The target is biotin--[biotin carboxyl-carrier protein] ligase from a bacterium of the candidate phyla, an enzyme that attaches biotin to a carrier protein. The sequence used here may be one domain of it.

Target sequence: MIATDLLSVEGIRRGLGASTVGRQLYLFGEVQSTNVALRSLAREGAVEGTVVLAESQRAGRGRLGREWFSPSGVNLYASVLFRPHFAPRQAPCFSFIASLAAADAVKELGPSPAIKWPNDLLVDRKKVAGSLVECATRGDEIEFLILGIGINVNVPLSALRAALGLAGVNATSLAAVLGQEVDRNALAASYLTHLDGWARRYKAGGPEPILAAWRERDILTGRRIEVRGEGGGFEGRALGVDGDGHLLVDDSHGQRHIALSEEIRILE

The site is a mix of loops and short helices. One stretch runs from N154 to A162, another from S173 to E181, and beside them lie the P71 to V74 loop and D5. Much of this surface is small or nonpolar side chains, with two acids, D5 and E181.

The binder is a 113-residue nanobody, numbered sequentially along its chain.

Starting binder: QVQLQESGGGLVQAGGSLRLSCAASGNTSNIYDMGWYRQAPGKEREFVAAIIRRGTAFYADSVKGRFTISRDNAKNTVYLQMNSLKPEDTAVYYCASGNGKYWGQGTQVTVSS

Folding the sequences together gives this model.
């Protein structure tokens, strides 16, 4: 039978219904990164809910200047444009909707995913997805917000490990977990549908519904962790996230609020 | 529960070609990934190429453009076409599947200068 490995706008749109997220879909073969491509569209006036997808990225971006391995034809690389009315301080909490939507989409496939602060989605304690929020601001206001995600869908572990080196022992793909190929068009539609739902809930009820759902999926709370920064690190016990989406850590000197600029390692 | 059998190794002059085969048997109905690693004497085993059920292929940088991996799902067999062979390609080539769970016994490839 005809099997297509390719993403298609029509295949994804069939699953979206009356979603604001995805009402404009752009699908590219290759881009520098989906966030970069969407930023260009946003500066040209693209509407909220505009989505950029690509089959591959030449320079996929992760947090803290890292690259996201972005081979063609096997994964999902998607960025979504928002034009929120909240202050930039609220962007980290809002950005949690990407991890929540990805968790919902993955759970429909069977696995029980967890979230490692800030935006890593894990299955069996190995990373399957990461997200990245970028804002353009005008004074105290957000002009637009771009929420990107990379999901390891059908990439085999051999390719992940070859590309990621030592970090590859902590990565996996949905196909590797399930032992079978995953329909990327269906997954994309599910992710975008759930993302639209979480964005609506944030709009209606503010951050608290998002934070509550995030805490239910949190892998860190109660665990000893190492927090790493440029001046060295410290150890403490993760306490959860605060109202701004910052991680709370209890060390020997008290509670600290950790912003997105830090790295976290679970010590058990 | 899956057994992998390599064939096609041998001696070839630099610039030549060889085609390796790996046939899978046993409980093969859901084999998703198949691929090749190689190990030269005194060196660590290294990734060469992999292919998933739908035919998307991945290559190590050292073999890109010279090697082509392909797959016949009806026969549960993967092939490695090796062109423009170099002496540094000399190694035992291993077939692997199940994300590293199953390995063949290996087939020797020797490239003379």
């Amino acid at each position: 039978m005809i099997a297509t490995d390719l993403l298609s706008v029509e295949g994804i749109r069939r699953g979206l219904g009356a979603s604001t997220v995805g009402r404009q879909l752009y699908l590219f073969g290759e881009v520098q990164s989906t966030n970069v491509a969407l930023r260009s569209l946003a500066r040209e006036g693209a509407v909220e809910g505009t989505v950029v997808l690509a089959e591959s990225q030449r320079a996929g971006r992760g947090r803290l200047g890292r690259e996201w391995f972005s081979p063609s034809g096997v994964n999902l690389y998607a960025s979504v444009l928002f034009r929120p009315h909240f202050a930039p301080r609220q962007a980290p909490c809002f950005s949690f909707i990407a991890s929540l939507a990805a968790a919902d989409a993955v759970k429909e496939l069977g696995p029980s995913p967890a979230i490692k602060w800030p935006n890593d989605l894990l299955v069996d304690r190995k990373k399957v997805a990461g997200s990245l929020v970028e804002c353009a601001t005008r004074g105290d206001e957000i002009e637009f917000l771009i929420l990107g995600i990379g999901i390891n869908v059908n990439v085999p572990l051999s390719a992940l490990r070859a590309a990621l080196g030592l970090a590859g022992v902590n990565a996996t793909s949905l196909a590797a977990v399930l032992g079978q190929e995953v329909d990327r068009n269906a997954l994309a539609a599910s992710y975008l549908t759930h993302l639209d739902g979480w964005a609506r809930r944030y709009k209606a009820g503010g951050p608290e519904p998002i934070l509550a759902a995030w805490r239910e999926r949190d892998i860190l709370t109660g665990r000893r962790i190492e927090v790493r920064g440029e001046g060295g690190g410290f150890e403490g016990r993760a306490l959860g996230v605060d109202g701004d989406g910052h991680l709370l850590v209890d060390d020997s000197h008290g509670q600290r609020h950790i912003a997105l600029s830090e790295e976290i390692r679970i010590l058990e | 529960q899956v057994q992998l059998q390599e064939s096609g190794g041998g001696l070839v002059q630099a610039g030549g070609s060889l085609r390796l085969s790996c046939a899978a048997s046993g409980n093969t109905s859901n084999i998703y990934d198949m691929g090749w690693y190689r190990q030269a004497p005194g060196k660590e085993r290294e990734f060469v190429a992999a292919i998933i059920r739908r035919g998307t292929a991945f290559y190590a940088d050292s073999v890109k453009g010279r090697f082509t991996i392909s797959r016949d799902n009806a026969k549960n067999t993967v092939y490695l076409q090796m062109n423009s062979l170099k002496p540094e390609d000399t190694a035992v080539y291993y077939c692997a599947s199940g994300n590293g769970k199953y390995w063949g016994q290996g087939t020797q490839v020797t490239v003379s200068s």

At the start, the binder's Y32 in CDR1 lies against the target's N154, A175 and E181. CDR2 supplies I52, R54, T56 and F58, framework F47 rests on the target's S158 and A162, and N99 in CDR3 reaches its L157. Each candidate edits the baseline, meaning the best binder so far. All structures and outcomes here are model predictions, untested by experiment.

## Candidate 1: R54L+N99L

With R54L+N99L, predicted affinity for the target worsens sharply. In the baseline, binder R54 forms salt bridges with target D5 and E181, and N99 hydrogen-bonds to the backbone of target L157. Leucine's side chain can do neither, and the model finds no reliable way to dock the binder. Either edit could be responsible.

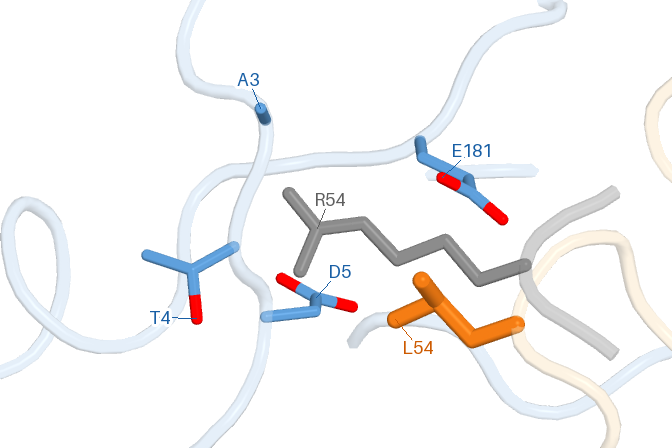
R54L near target D5 and E181, with the old side chain in gray, the new one in orange and target residues in blue. In every panel, a dashed line is a polar contact in that particular model; only those that persist from model to model count as bonds in the text.

## Candidate 2: I52F+R54K

Introducing I52F+R54K greatly lowers the binder's predicted affinity. Lysine keeps the positive charge at 54, while phenylalanine adds bulk where I52 rests on target P156. The ring may be too large, or lysine a poor stand-in for arginine, but with no dependable pose we cannot tell.

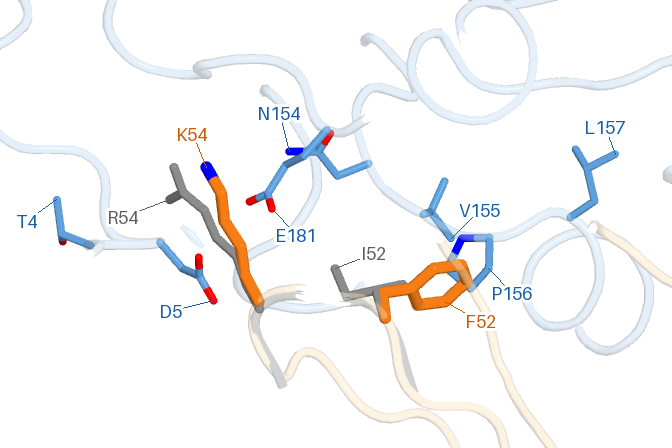
I52F+R54K laid onto the baseline's pose, near target D5, P156 and E181.

## Candidate 3: Y32S

For this binder, Y32S is predicted to hinder binding. Tyrosine touches target N154, A175 and E181 and hydrogen-bonds to the N154 backbone, whereas serine reaches only E181. Binder D33 picks up a contact with target P156, and R53 a backbone hydrogen bond to E181, but these apparently cannot replace the ring.

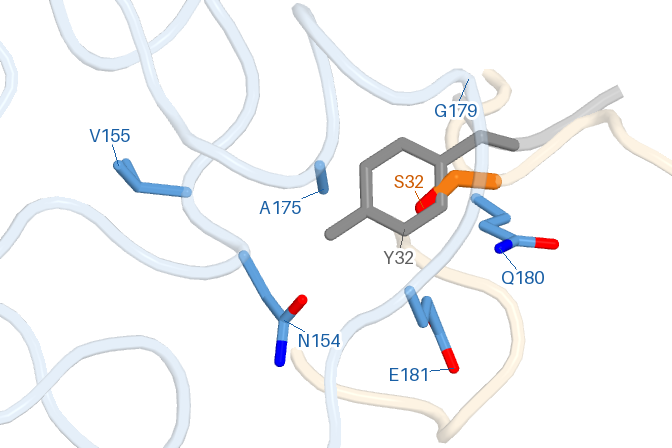
Y32S beside target N154, A175 and E181.

## Candidate 4: R54Y

If R54Y is applied, binding is expected to go down. Tyrosine still lies against target D5 and E181 and hydrogen-bonds to E181, but both of the position's salt bridges go. Binder R53 forms one with E181 instead, while F58 loses touch with target V155. A bulky neutral ring seems an awkward fit by these acids.

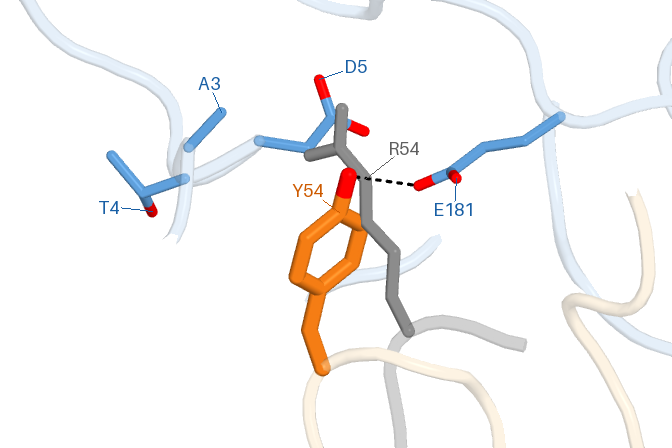
R54Y next to target D5 and E181.

## Candidate 5: R53S+R54S

With R53S+R54S, predicted affinity improves. Binder R53 has no consistent target contact, and its replacement only grazes E181. At 54, serine trades two salt bridges for a hydrogen bond to target D5.

So those salt bridges are dispensable, at least in this pairing. Small polar residues may let CDR2 settle more easily than two long, flexible arginines do, though neither edit can be credited alone. Both enter the baseline.

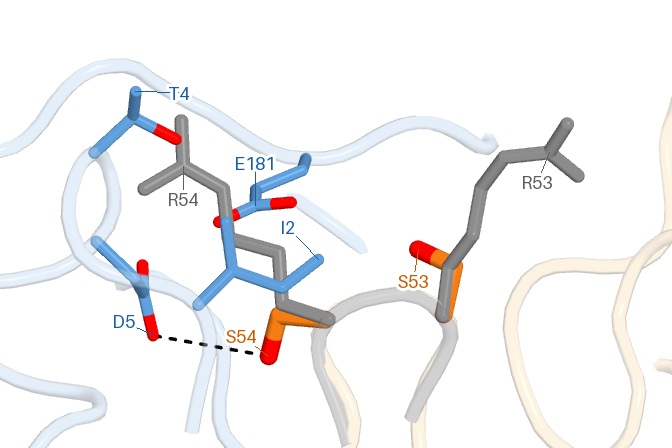
R53S+R54S near target D5 and E181.

## Candidate 6: S54P+T56V

Introducing S54P+T56V lowers predicted affinity steeply, leaving the binder's placement uncertain. Proline removes the hydroxyl that can bond to target D5 and restricts the loop's backbone. Valine is a milder change to T56, which sits on target V74. Proline is the likelier culprit on chemical grounds, but it is not tested alone.

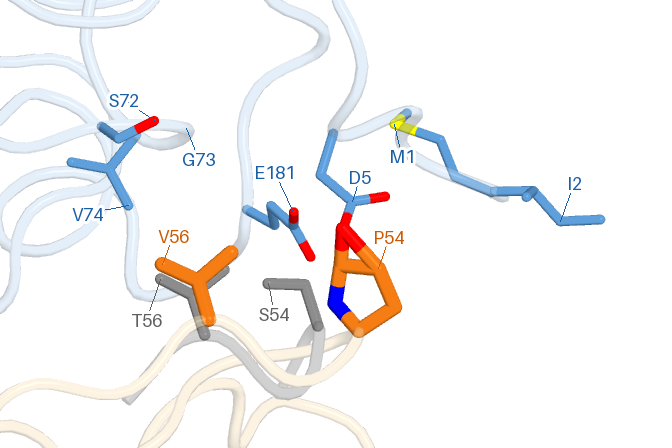
S54P+T56V with target D5, G73, V74 and E181.

## Candidate 7: T56I+A57P

In the model, T56I+A57P helps binding. Isoleucine extends threonine's contact with target V74 to G73, a sensible match for a nonpolar patch. Position 57 makes no lasting contact before or after, so any benefit from proline may come from stiffening CDR2.

Nearby, binder I52 now touches target E181 and the S53 backbone hydrogen-bonds to it, while Y32 leaves N154. Both edits are carried forward, their separate shares unknown.

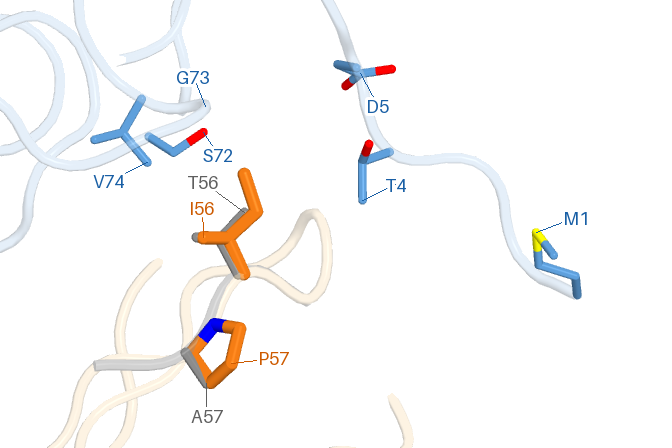
T56I+A57P alongside target S72, G73 and V74.

## Candidate 8: N30W

If N30W is applied, computed binding goes down. This CDR1 position only brushes target G179, whether it holds asparagine or tryptophan. The large ring gains no new surface, and the contacts do not explain the drop.

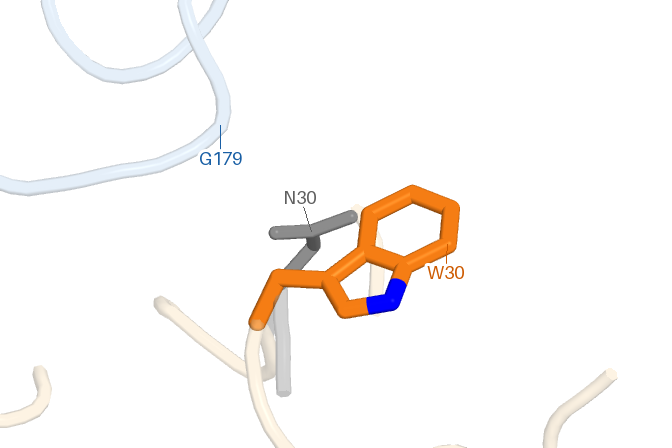
N30W near target G179.

## Candidate 9: S54T+I56L

With S54T+I56L, predicted affinity worsens by a wide margin. In the current baseline, S54 hydrogen-bonds to target E181 through both backbone and side chain, but threonine hardly reaches it. Leucine at 56 keeps target G73 and loses V74.

Binder I52 and S53 also lose their hold on E181, and F58 slips off V155. Together, two conservative edits appear to unseat much of CDR2, suggesting that exact shape matters here.

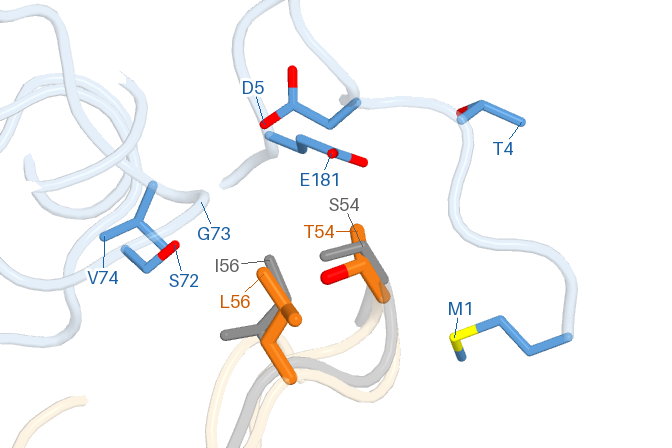
S54T+I56L with target D5, G73, V74 and E181.

## Candidate 10: Y32T+N99L

Introducing Y32T+N99L cuts predicted affinity heavily, and no convincing complex emerges. Binder Y32 by now spans target P156, A175, A176, Q180 and E181, a reach threonine is too short to match. Leucine also removes the amide of N99, the residue that bonds to the L157 backbone. Both losses may contribute.

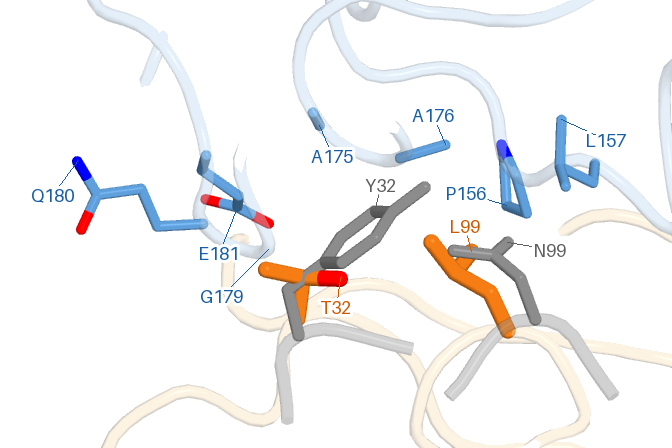
Y32T+N99L among target P156, L157, A175, A176 and E181.

## Candidate 11: Y32D

For this binder, Y32D hinders predicted binding. Of the tyrosine's broad footprint, aspartate keeps only target E181, and it puts a negative charge beside that acid. Repulsion probably adds to the cost, but neutral serine also fared worse, so lost packing is the likely common cause.

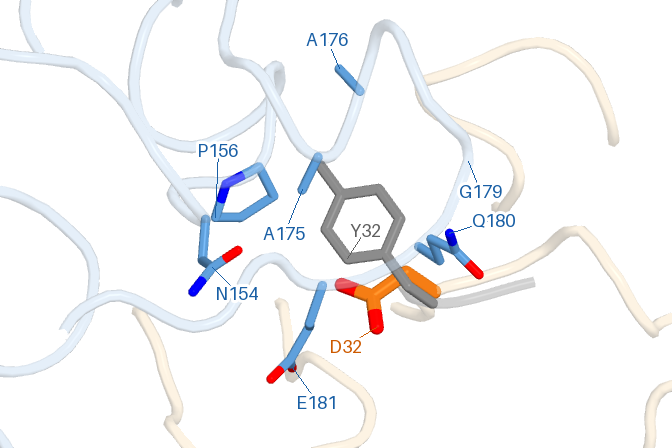
Y32D near target P156, A175, A176 and E181.

## Candidate 12: Y32A+F58Y

If Y32A+F58Y is applied, binding is expected to fall a long way, with no well-defined pose. Alanine strips away the ring at 32. Tyrosine adds a hydroxyl where F58 nestles among target P71, V74, V155, P156 and A159. That nonpolar cluster may dislike a polar group, though the accompanying loss of Y32 prevents a verdict.

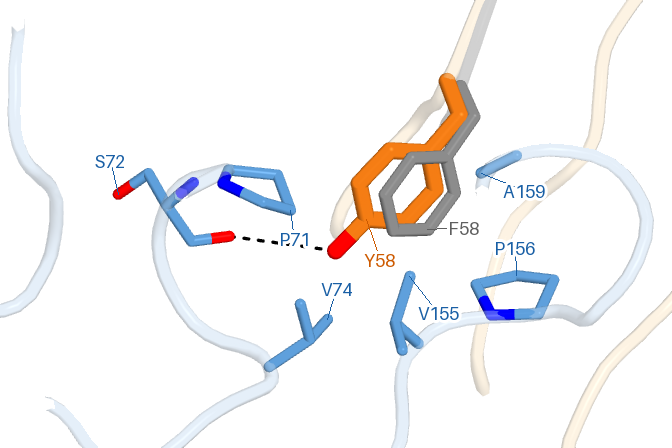
F58Y among target P71, V74, V155, P156 and A159.

## Candidate 13: N30D+N99Y

With N30D+N99Y, predicted affinity is far worse, and the model cannot place the binder with confidence. Aspartate adds charge at a position that just skims target G179. Tyrosine replaces the compact asparagine bonded to the backbone of target L157. N99 has more contact to lose, which makes that edit the stronger suspect.

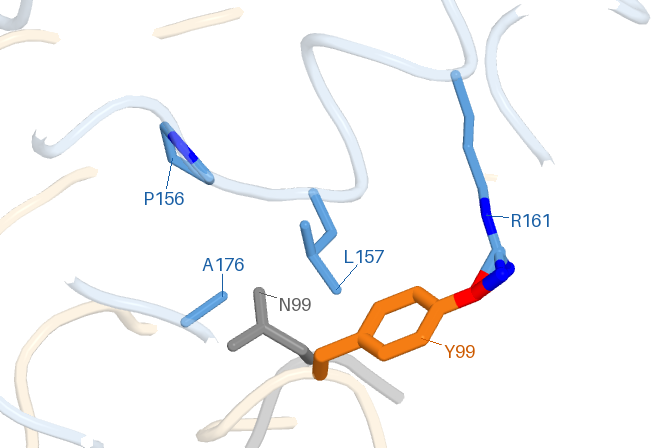
N99Y beside target P156, L157, R161 and A176.

## Candidate 14: A50V

Introducing A50V raises predicted affinity. Alanine at this CDR2 position makes only glancing contact with target P156 and S158, whereas valine packs against P156. Its two extra methyl groups plausibly fill a small gap next to the proline ring. The edit is made alone, so it earns the credit, and it joins the baseline.

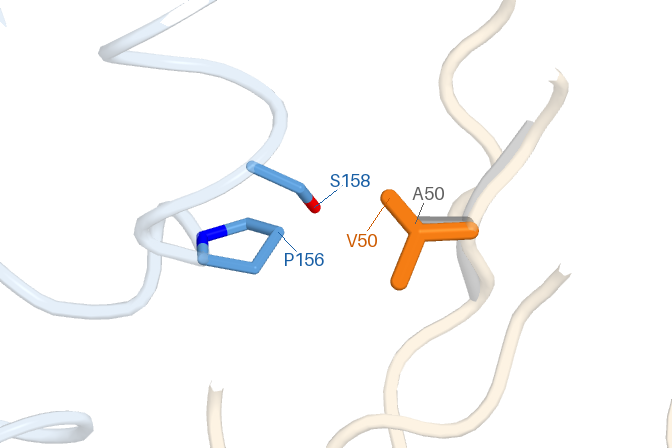
A50V next to target P156 and S158.

## What this target wants

The best design is candidate 14, which carries A50V+R53S+R54S+T56I+A57P. It is predicted to bind far better than the starting nanobody, and its modelled interface is confident.

Final binder: QVQLQESGGGLVQAGGSLRLSCAASGNTSNIYDMGWYRQAPGKEREFVAVIISSGIPFYADSVKGRFTISRDNAKNTVYLQMNSLKPEDTAVYYCASGNGKYWGQGTQVTVSS

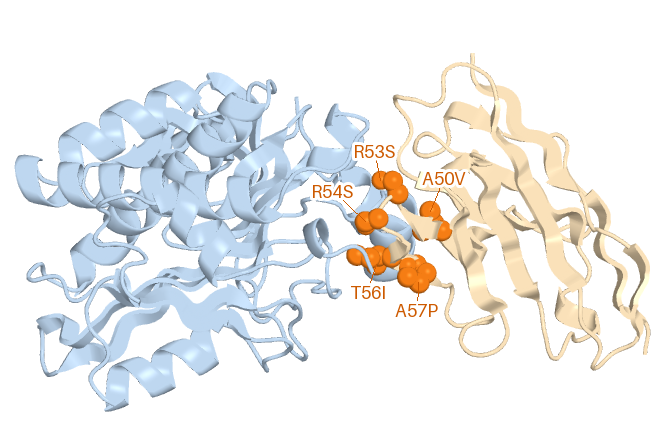
The final complex, with the target in pale blue, the binder in pale orange and side chains that differ from the start as orange spheres.

The predictions favor close nonpolar packing around target P156, supplied by binder V50, I52, F58 and Y32. Tyrosine at 32 also covers target A175, A176 and G179 to E181, and both smaller residues tried there alone do worse. Binder I56 suits the target's G73 and V74, with proline next door at 57. F47 covers target S158 and A162, though it is never varied.

At the acidic edge, the predictions favor serines at binder 53 and 54 over the original arginine pair, with both hydrogen-bonding to target E181. Asparagine at 99 looks worth keeping for its bond to the target's L157 backbone. Every candidate replacing it loses a reliable pose, although each carries a second edit.

The predictions argue against shrinking Y32, placing an acid there beside target E181, or putting tryptophan at 30 or tyrosine at 54. They also call for care with lookalike residues in CDR2, where even S54T+I56L costs much of the fit.